Student: The target is an RES domain-containing protein from Gammaproteobacteria, and its sequence is: MPLSDLLTYQLGNCWRIVETQEVAATREITDNADEQSRLEALLDASKPSAPDDCHGLSYLLMTPFRYPPLQYGSRFGSTWERGIFYGAAELDTAFAEAAVYFWLFQQGPITLGPLSCIRDQRTAFSVRIASAKALDLRSAYFKDKIDSIMDPKSWVVSQQLGKEIRETEAEFFWYPSARQDTGTNVAVLTPDAFSTREPDQYQHWQVRLDEETCWFGRAGATSIEFEKSRFLIDGRIPHPCL
The starting minibinder has 72 residues: PIYIQADPDNPEDSYKQLKRAIRSPGDDKLVLVLNGKEQPGLGEFVKFLARWLRAKKKGISFSFKFFFFFFF

Predicted complex (target, then binder):
């Protein structure tokens, strides 16, 4: 059965977690305002051109399509293909992925004692998506293949599937989260799937991370917490590029 | 353009290159290079250098090698 026969109308919300900048990075790595202004001008001059189909799109929605994947691609995208907007249908699913990336980026000293932790901030935003050309990798058609597609140590099968999905003209697809049980992730292939040109919601979250726990908190909301141990295989978080 | 040679194992060298580029006159732009290839995401690279610098000041280890998988 061709994948194009599986295209259906789908709609939902997509959450994505991005870095909140309390102090401009350009301020932190420069010695004065003149250097900061110089760096900001150089960075602005260095941005890739916006894709034609991203005109009027918020930078938060445009950024994944503006920058191609770098060294190894992504789960469903090869290094020579346009970048994919990844997110999750549920906020806690989006935070599970964010927690994993915190630990993958961090190599904390083992000997820092019980108060050693990283404090940070994140912005969670949502956008509504809808398309008549969408796929759902959670469907029965993919049941026998989904474990290889979501292999925590390899993107070989999933990147080949991503190529096949692009050939159907699919605009987005749902897939199961490897990081949150029963969670749903989304891959958006084109800005045409966004129902709006700007995010619908923004939320500012505090983050605390140590070797055992990642905690997300926001005033007036139930906190979201992950133990690192739930993501370990053979004592480490697996990633296809390791 | 002014080229910044990224080295995942040597963020201090990348930081020094960036500081030299800021202090150089002209209307050039910056280009991030990894393994001989021009890379996008220079703004995210600068954010990782800032995070590395904060970690260094606190004596905390910081793995730089995953920067190129996680732009956003």
């Amino acid at each position: 059965m061709p994948l194009s026969d599986l295209l259906t109308y789908q709609l939902g919300n997509c959450w994505r977690i991005v870095e909140t900048q309390e102090v401009a990075a350009t301020r932190e790595i420069t010695d004065n305002a003149d250097e900061q202004s110089r760096l900001e001008a150089l960075l602005d001059a260095s941005k890739p051109s916006a894709p034609d189909d991203c005109h009027g799109l918020s930078y938060l929605l445009m950024t994944p399509f503006r920058y191609p994947p770098l060294q190894y691609g992504s789960r469903f995208g090869s290094t020579w293909e346009r970048g994919i907007f990844y997110g999750a249908a549920e906020l806690d699913t989006a935070f599970a992925e964010a927690a994993v990336y915190f630990w993958l980026f961090q190599q904390g000293p083992i000997t820092l004692g019980p108060l050693s932790c990283i404090r940070d901030q994140r912005t969670a935003f949502s956008v509504r998506i809808a398309s008549a050309k969408a796929l759902d990798l959670r469907s029965a058609y993919f049941k026998d293949k989904i474990d290889s597609i979501m292999d925590p140590k390899s993107w070989v099968v999933s990147q080949q599937l991503g190529k096949e999905i692009r050939e159907t003209e699919a605009e987005f697809f749902w897939y199961p989260s490897a990081r949150q049980d029963t969670g749903t992730n989304v891959a958006v292939l084109t800005p045409d799937a966004f129902s709006t040109r700007e995010p619908d919601q923004y939320q500012h979250w505090q983050v605390r991370l140590d070797e055992e726990t990642c905690w997300f908190g926001r005033a007036g909301a139930t906190s979201i917490e992950f133990e690192k141990s739930r993501f370990l295989i053979d004592g480490r978080i697996p990633h296809p590029c390791l | 353009p002014i080229y910044i040679q990224a080295d995942p194992d040597n963020p201090e060298d990348s930081y020094k290159q960036l500081k030299r580029a800021i202090r150089s006159p002209g209307d050039d732009k910056l280009v991030l290079v990894l393994n001989g290839k021009e890379q996008p995401g220079l703004g995210e690279f600068v954010k990782f250098l800032a995070r590395w610098l904060r970690a260094k000041k606190k004596g905390i280890s910081f793995s730089f090698k995953f920067f190129f998988f996680f732009f956003f």
What does the binder meet on the target?

Tutor: A mixed surface. One side is acidic, with target E19, E28, D31 and E35 close to greasy I29, L39, L42 and L43. The other is rich in rings, prolines and aliphatic side chains: target Y67, P68, L70, Y72, L104, F105, P109, I110 and L242. The binder's helix 1 sets K19 and R23 against D31 and E35, while Y15 and I22 cover nonpolar surface. Helix 2 runs across the middle, and the phenylalanine-rich helix 3 covers the second side. Both the structures and the verdicts on binding here are computed by a model that scores predicted interfaces, not measured.

Student: The first mutant carries two edits in helix 2, G43H and R54Q. G43 sits near target L43 with no side chain to offer, and R54 pairs with target E28. What happens?

Tutor: The mutant is predicted to bind more tightly, so both edits enter the working design. H43 now lies against target L43, S46 and K47, and its side chain hydrogen-bonds to the backbone of L43. Q54 stays against E28 but gives up the salt bridge. The histidine probably helps by filling space glycine left empty, but the edits came together and the whole pose shifts, so neither can be credited alone.

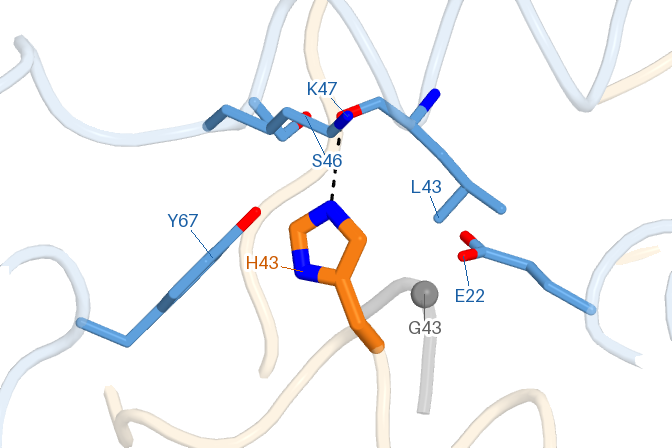
Close-up of G43H, with the old side chain in gray, the new one in orange and target residues E22, L43, S46, K47 and Y67 in blue. Here and below, any dashes link polar atoms that lie close in one sampled model; the text goes by what most predictions agree on, which may be fewer bonds.

Student: Next is D28Q, in the loop before strand 2. D28 has only marginal contact with target L42 and A45. Does losing its charge matter?

Tutor: By the model, affinity stays about the same, and the working design keeps D28. Q28 has the same marginal contact with L42 and A45. A side chain that touches so little probably has little to lose or gain.

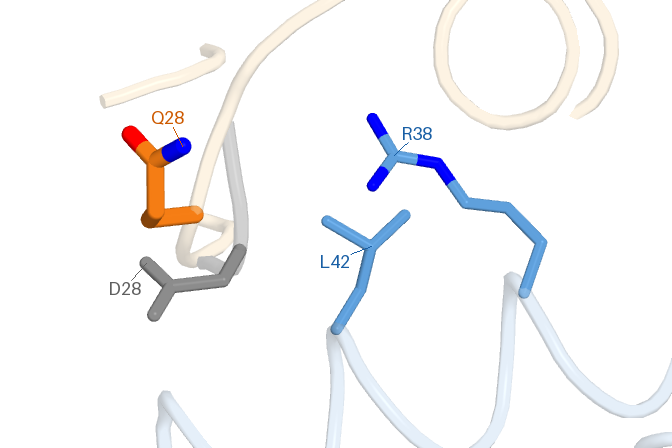
Close-up of D28Q, with target residues R38 and L42.

Student: What about F62W, in the loop leading to helix 3? F62 grazes target F105 and Q106, and tryptophan is a bigger ring.

Tutor: No real change is predicted, so F62 stays. W62 does settle against target P109, a sensible partner for an aromatic ring, yet the extra contact brings no predicted gain. More contact is not automatically better.

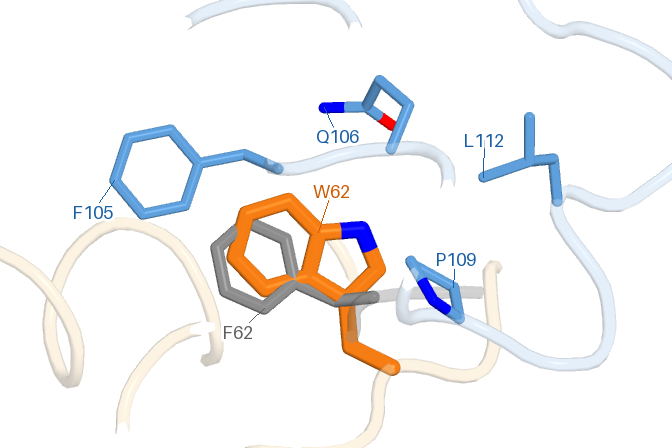
Close-up of F62W, with target residues F105, Q106, P109 and L112.

Student: Then F69Y, in helix 3. F69 rests on target L242, and the edit adds a hydroxyl to the ring.

Tutor: The mutant is expected to bind about as well as the working design, which keeps F69. Y69 has a looser hold on L242, and F48 of the binder loses its contact with target F105. The ring itself is retained, which may be why the added polar group costs so little.

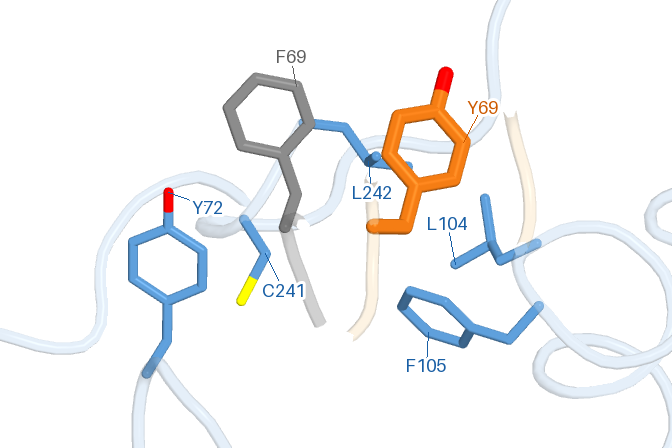
Close-up of F69Y, with target residues Y72, L104, F105, C241 and L242.

Student: L30I is in strand 2. L30 covers target L42, and its backbone hydrogen-bonds to target S46. Does the branched side chain fit?

Tutor: It is about as likely to bind, by the model, and L30 is retained. I30 keeps both the contact with L42 and the backbone hydrogen bond to S46. Leucine and isoleucine are similar in size and equally greasy, so a near tie is reasonable.

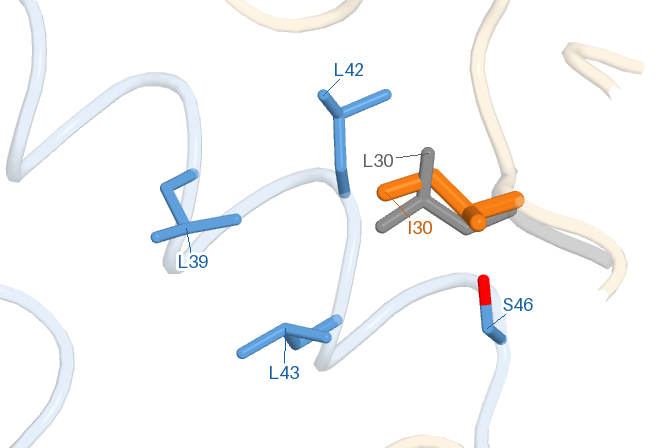
Close-up of L30I, with target residues L39, L42, L43 and S46.

Student: S61L swaps a small polar residue for a greasy one, in the loop before helix 3. S61 only brushes target P109.

Tutor: Predicted affinity holds level, so S61 remains. In the mutant, the backbone of residue 61 hydrogen-bonds with the backbone of target I110. Around it contacts are traded: F62 reaches target G108, while F66 leaves L242 and F48 leaves F105. These gains and losses may roughly cancel.

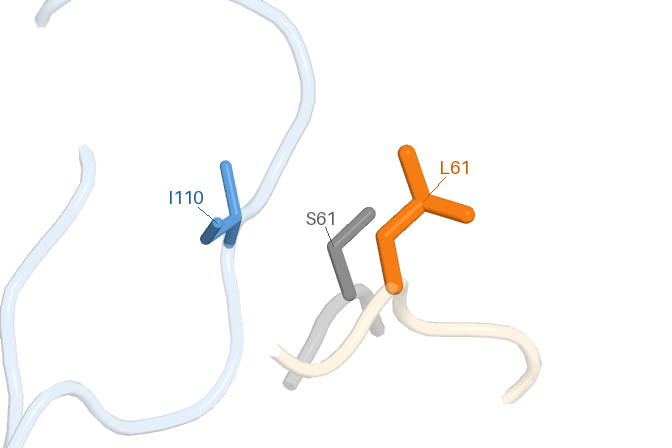
Close-up of S61L, with the old binder laid onto the new pose and target residue I110.

Student: Now F66M, in helix 3. F66 lies against target L104, F105 and L242. Can a flexible, nonaromatic side chain replace it?

Tutor: It can, with no predicted gain or loss, and the working design keeps F66. M66 still covers L104 and F105 but lets go of L242. An aromatic ring does not seem to be required here.

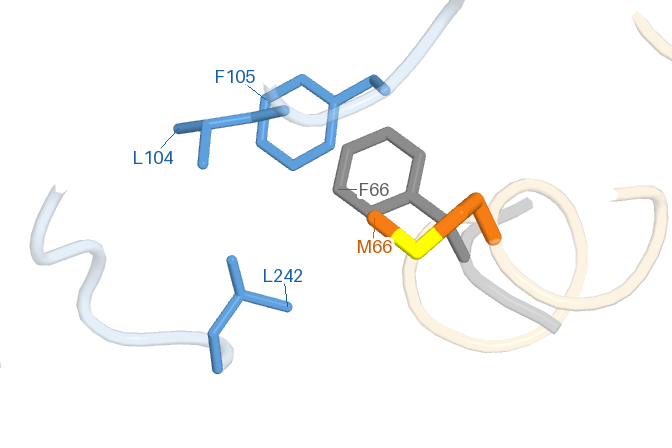
Close-up of F66M, with target residues L104, F105 and L242.

Student: L18R is in helix 1. L18 sits on target I29 and L39, with target E35 not far away. Does arginine find a partner?

Tutor: The edit is predicted to destabilize the complex severely, so L18 stays. The model no longer places the binder reliably, which leaves no new contacts to read. The likely reason is that a charged side chain is a poor substitute for leucine against two nonpolar residues.

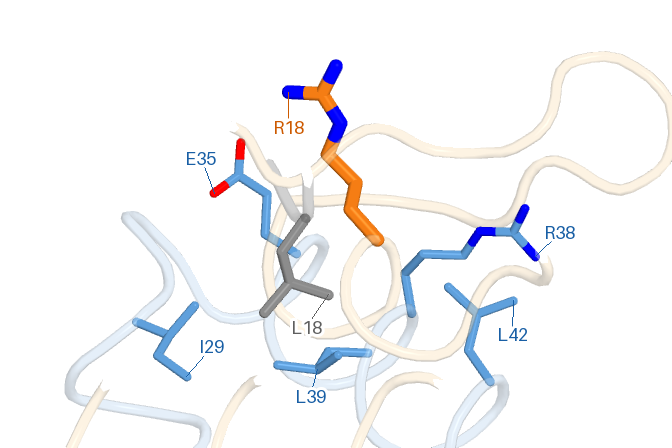
Close-up of L18R, with the variant laid onto the earlier design's pose and target residues I29, E35, R38, L39 and L42.

Student: A50S is a small edit in helix 2. A50 nestles against target A25, E28 and I29.

Tutor: It is expected neither to help nor to hurt, and A50 is kept. S50 still meets A25 and I29 but not E28, and the binder's K57 loses its salt bridge with E28. Serine is nearly as small as alanine, which probably explains why it is tolerated.

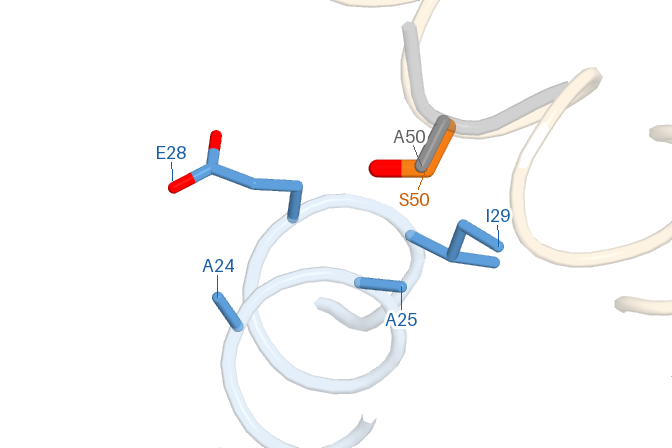
Close-up of A50S, with target residues A24, A25, E28 and I29.

Student: The next mutant has two edits in strand 2: K29L and L30Q. K29 lies against target S46, and L30 covers target L42. The greasy and polar side chains nearly trade places.

Tutor: This mutant is much less likely to bind, by the model, and neither edit is kept. Again no dependable placement emerges, so the contacts cannot be compared. L30I alone was harmless, which makes the loss of a greasy residue at 30 a plausible cause, but K29L came along with it and may share the blame.

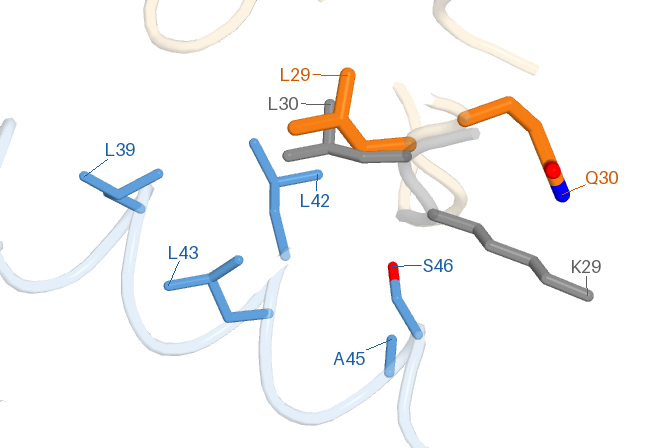
Close-up of K29L and L30Q, with the variant laid onto the earlier design's pose and target residues L39, L42, L43, A45 and S46.

Student: F71L, in helix 3, removes a ring that rests on target L70 and F105.

Tutor: The predicted strength is essentially unchanged, and F71 stays. L71 has only light contact with L70, Y101 and F105. Elsewhere, F62 picks up target I110 and S63 forms a backbone-to-backbone hydrogen bond with P109, while F48 and F66 each lose a contact. Leucine is still greasy, which may soften the loss of the ring.

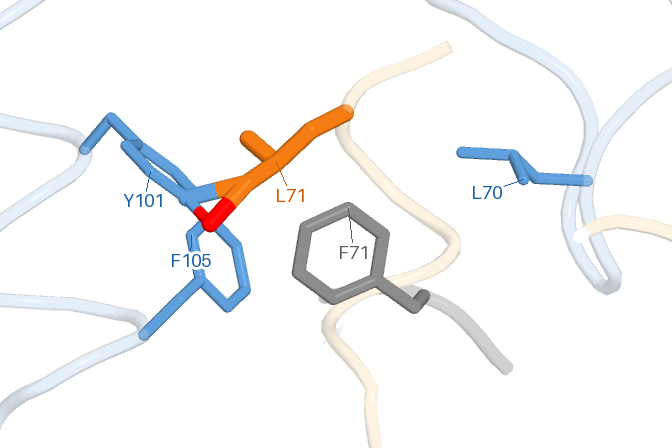
Close-up of F71L, with the old binder laid onto the new pose and target residues L70, Y101 and F105.

Student: Two loop edits come together next: P40I, before helix 2, and G59V, before helix 3. P40 lies on target P68, while G59 has no lasting contact.

Tutor: Together they are expected to reduce affinity, so both are dropped. I40 still lies on P68, and V59 only grazes target G113 and P114. The losses are elsewhere: H43's hydrogen bond to the backbone of L43, F71's contact with L70, and the hydrogen bond from F72's backbone to Q71. The two edits cannot be separated, so the cause stays open.

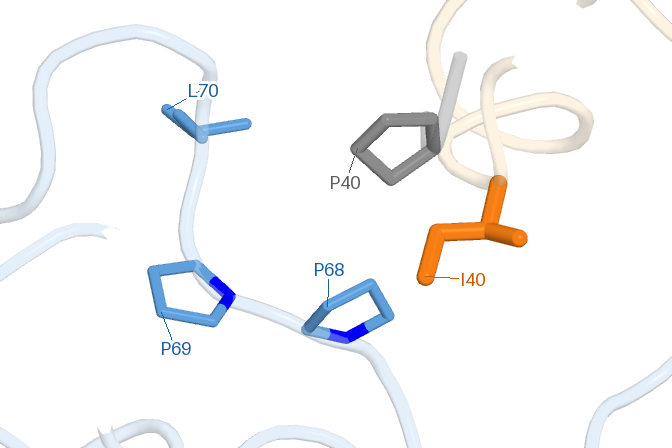
Close-up of P40I, with target residues P68, P69 and L70.

Student: S24D puts a negative charge in the loop after helix 1, where S24 hydrogen-bonds to target R38.

Tutor: Binding is predicted to be much the same, and S24 is retained. That hydrogen bond comes from the binder's backbone, not the serine side chain, and it survives in D24. This probably explains why the swap matters so little.

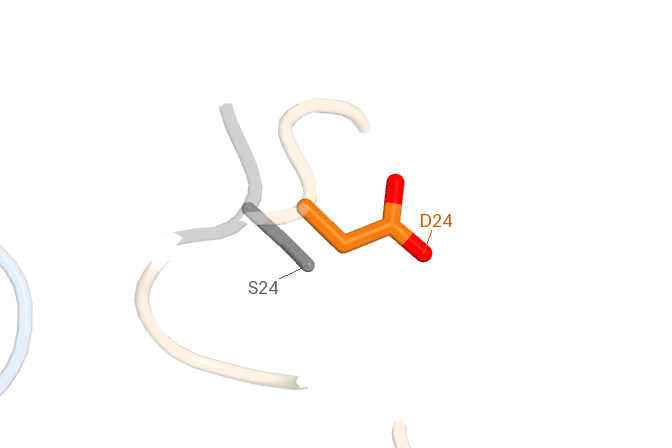
Close-up of S24D, with no target residue close enough to be drawn.

Student: I60E, in the loop before helix 3, replaces a greasy side chain that grazes target I110 with an acid.

Tutor: The edit is predicted to stabilize the complex, and E60 joins the working design. The contacts do not explain why: E60 only grazes target P109. At most, one can infer that a side chain touching the target so lightly need not be greasy.

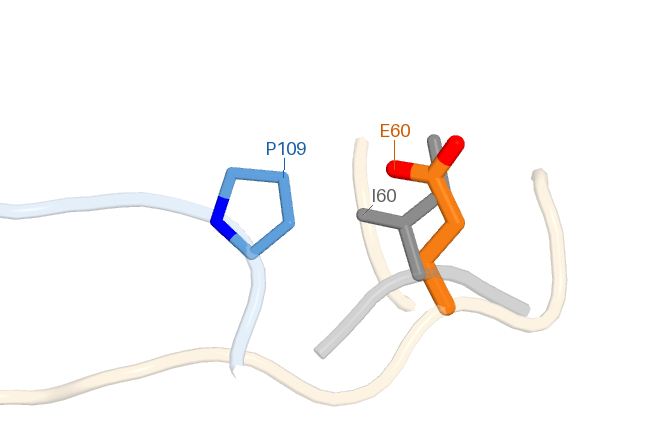
Close-up of I60E, with the old binder laid onto the new pose and target residue P109.

Student: Another pair in helix 2: H43Y and A50N. H43 touches target L43, K47 and Y67 and hydrogen-bonds to the backbone of L43. A50 sits on A25, E28 and I29.

Tutor: The pair is predicted to bind more weakly, so H43 and A50 stay. Y43 keeps only its contact with L43 and loses the hydrogen bond. N50 gains a hydrogen bond to E28 while still touching A25 and I29. The lost contacts at 43 may be the cause, but asparagine is also bulkier than the serine tolerated at 50, and the edits were not tried apart.

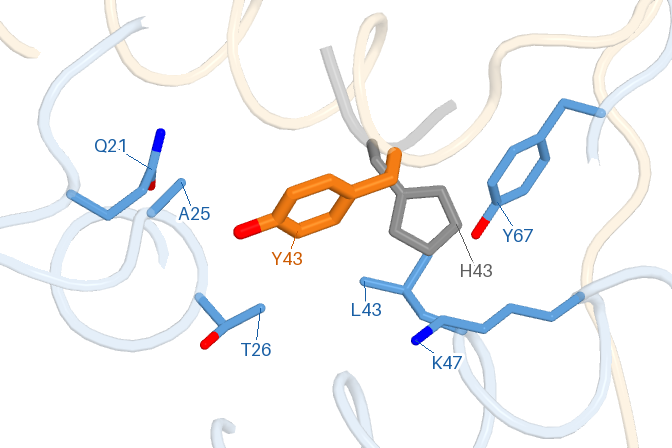
Close-up of H43Y, with target residues Q21, A25, T26, L43, K47 and Y67.

Student: G41H lies in the loop just before helix 2. G41 has no steady contact with the target. Is there room for a ring?

Tutor: The edit is expected to enhance affinity, and H41 is carried forward. Its side chain lies against target Y67 and L70 and hydrogen-bonds to the backbone of P68. H43 loses its own hydrogen bond to the backbone of L43, but the net result is still favorable. An aromatic ring that can also hydrogen-bond plausibly suits this patch.

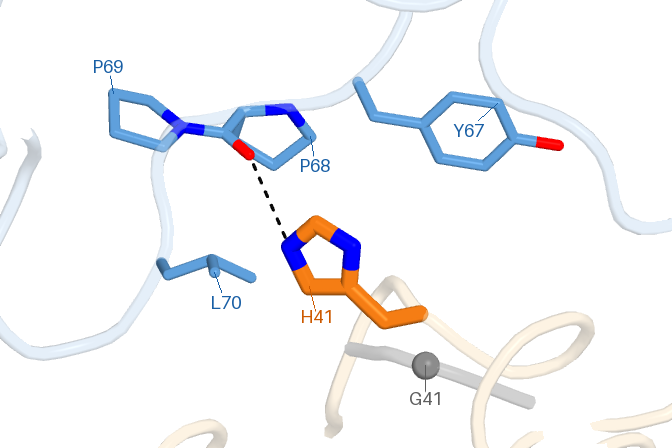
Close-up of G41H, with target residues Y67, P68, P69 and L70.

Student: K47I, in helix 2, replaces a lysine that forms a salt bridge with target E19.

Tutor: The mutant is less likely to bind, by the model, and K47 stays. I47 barely reaches E19 and A25, and being uncharged it cannot pair with the glutamate. That lost charge pairing is the likely reason, though F66 and F67 each lose a contact too.

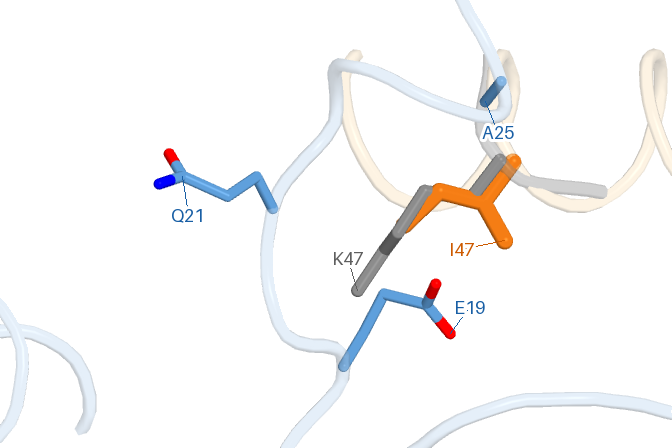
Close-up of K47I, with target residues E19, Q21 and A25.

Student: F66K returns to helix 3. F66 now touches target L104, G108, P109 and L242, and lysine would put a charge there.

Tutor: Tighter binding is predicted, and K66 enters the working design. Yet K66 makes no steady contact with the target. Other residues gain some: R51 meets target Q106, E60 meets I110, and S61 forms a backbone-to-backbone hydrogen bond with T111. Those gains may contribute, but the contacts give no clear reason. With F66M neutral, it does appear that this position need not be greasy.

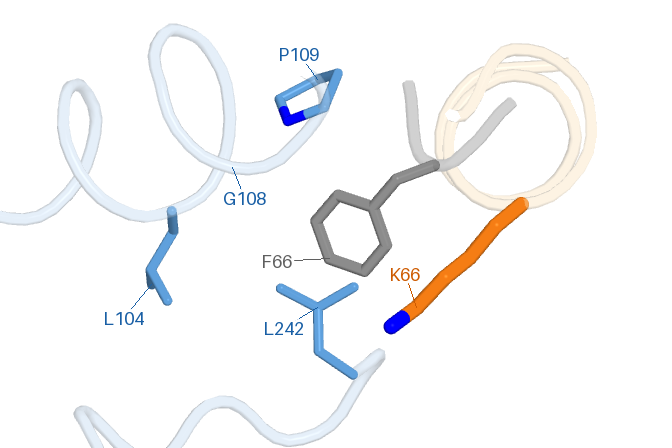
Close-up of F66K, with target residues L104, G108, P109 and L242.

Student: Which design is the overall best, then?

Tutor: This last one, carrying G41H, G43H, R54Q, I60E and F66K. It is predicted to bind far more tightly than the start, with a confidently modelled interface.
Final design: PIYIQADPDNPEDSYKQLKRAIRSPGDDKLVLVLNGKEQPHLHEFVKFLARWLQAKKKGESFSFKKFFFFFF

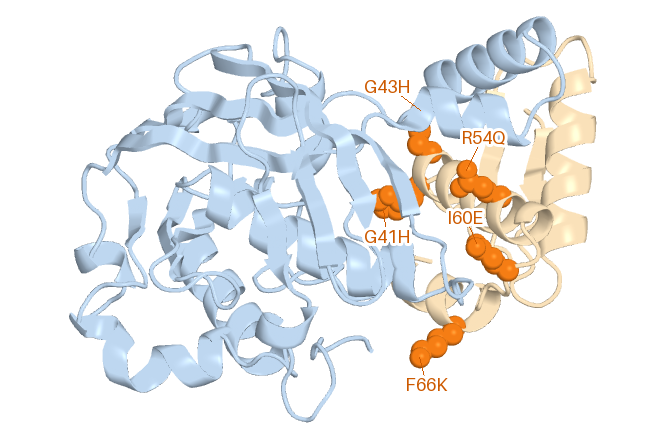
The whole final complex, with the target in pale blue, the binder in pale orange and the side chains that differ from the start as orange spheres.

Student: So what does this target want from a binder?

Tutor: On the acidic side, the predictions favor basic side chains. K47 pairs with target E19, and replacing it is expected to hurt. K19 and R23 pair with D31 and E35, and K57 with E28, though none of those three was tested directly.

Between those charges, they favor greasy residues. L18 should stay nonpolar against target I29, and arginine there is the clearest thing to avoid. Position 30 accepts leucine or isoleucine over target L42; glutamine looks risky, though it was tried only alongside K29L. Position 50 wants something small, alanine or serine, with asparagine in doubt because it came with H43Y.

Near target Y67, P68 and L70, histidine at 41 is favored. Histidine at 43 looks good beside target L43, but both edits there came with a partner.

On the side around target F105 and P109, binder F62, F67, F70 and F71 supply greasy contact. Not every ring is essential, since F71L is neutral, and neither is every greasy residue: E60 and K66 are both favored, for reasons the contacts leave unclear. The predictions favor keeping the charge pairs and the greasy core, filling empty space where a side chain can find partners, and not assuming that more contact means better binding.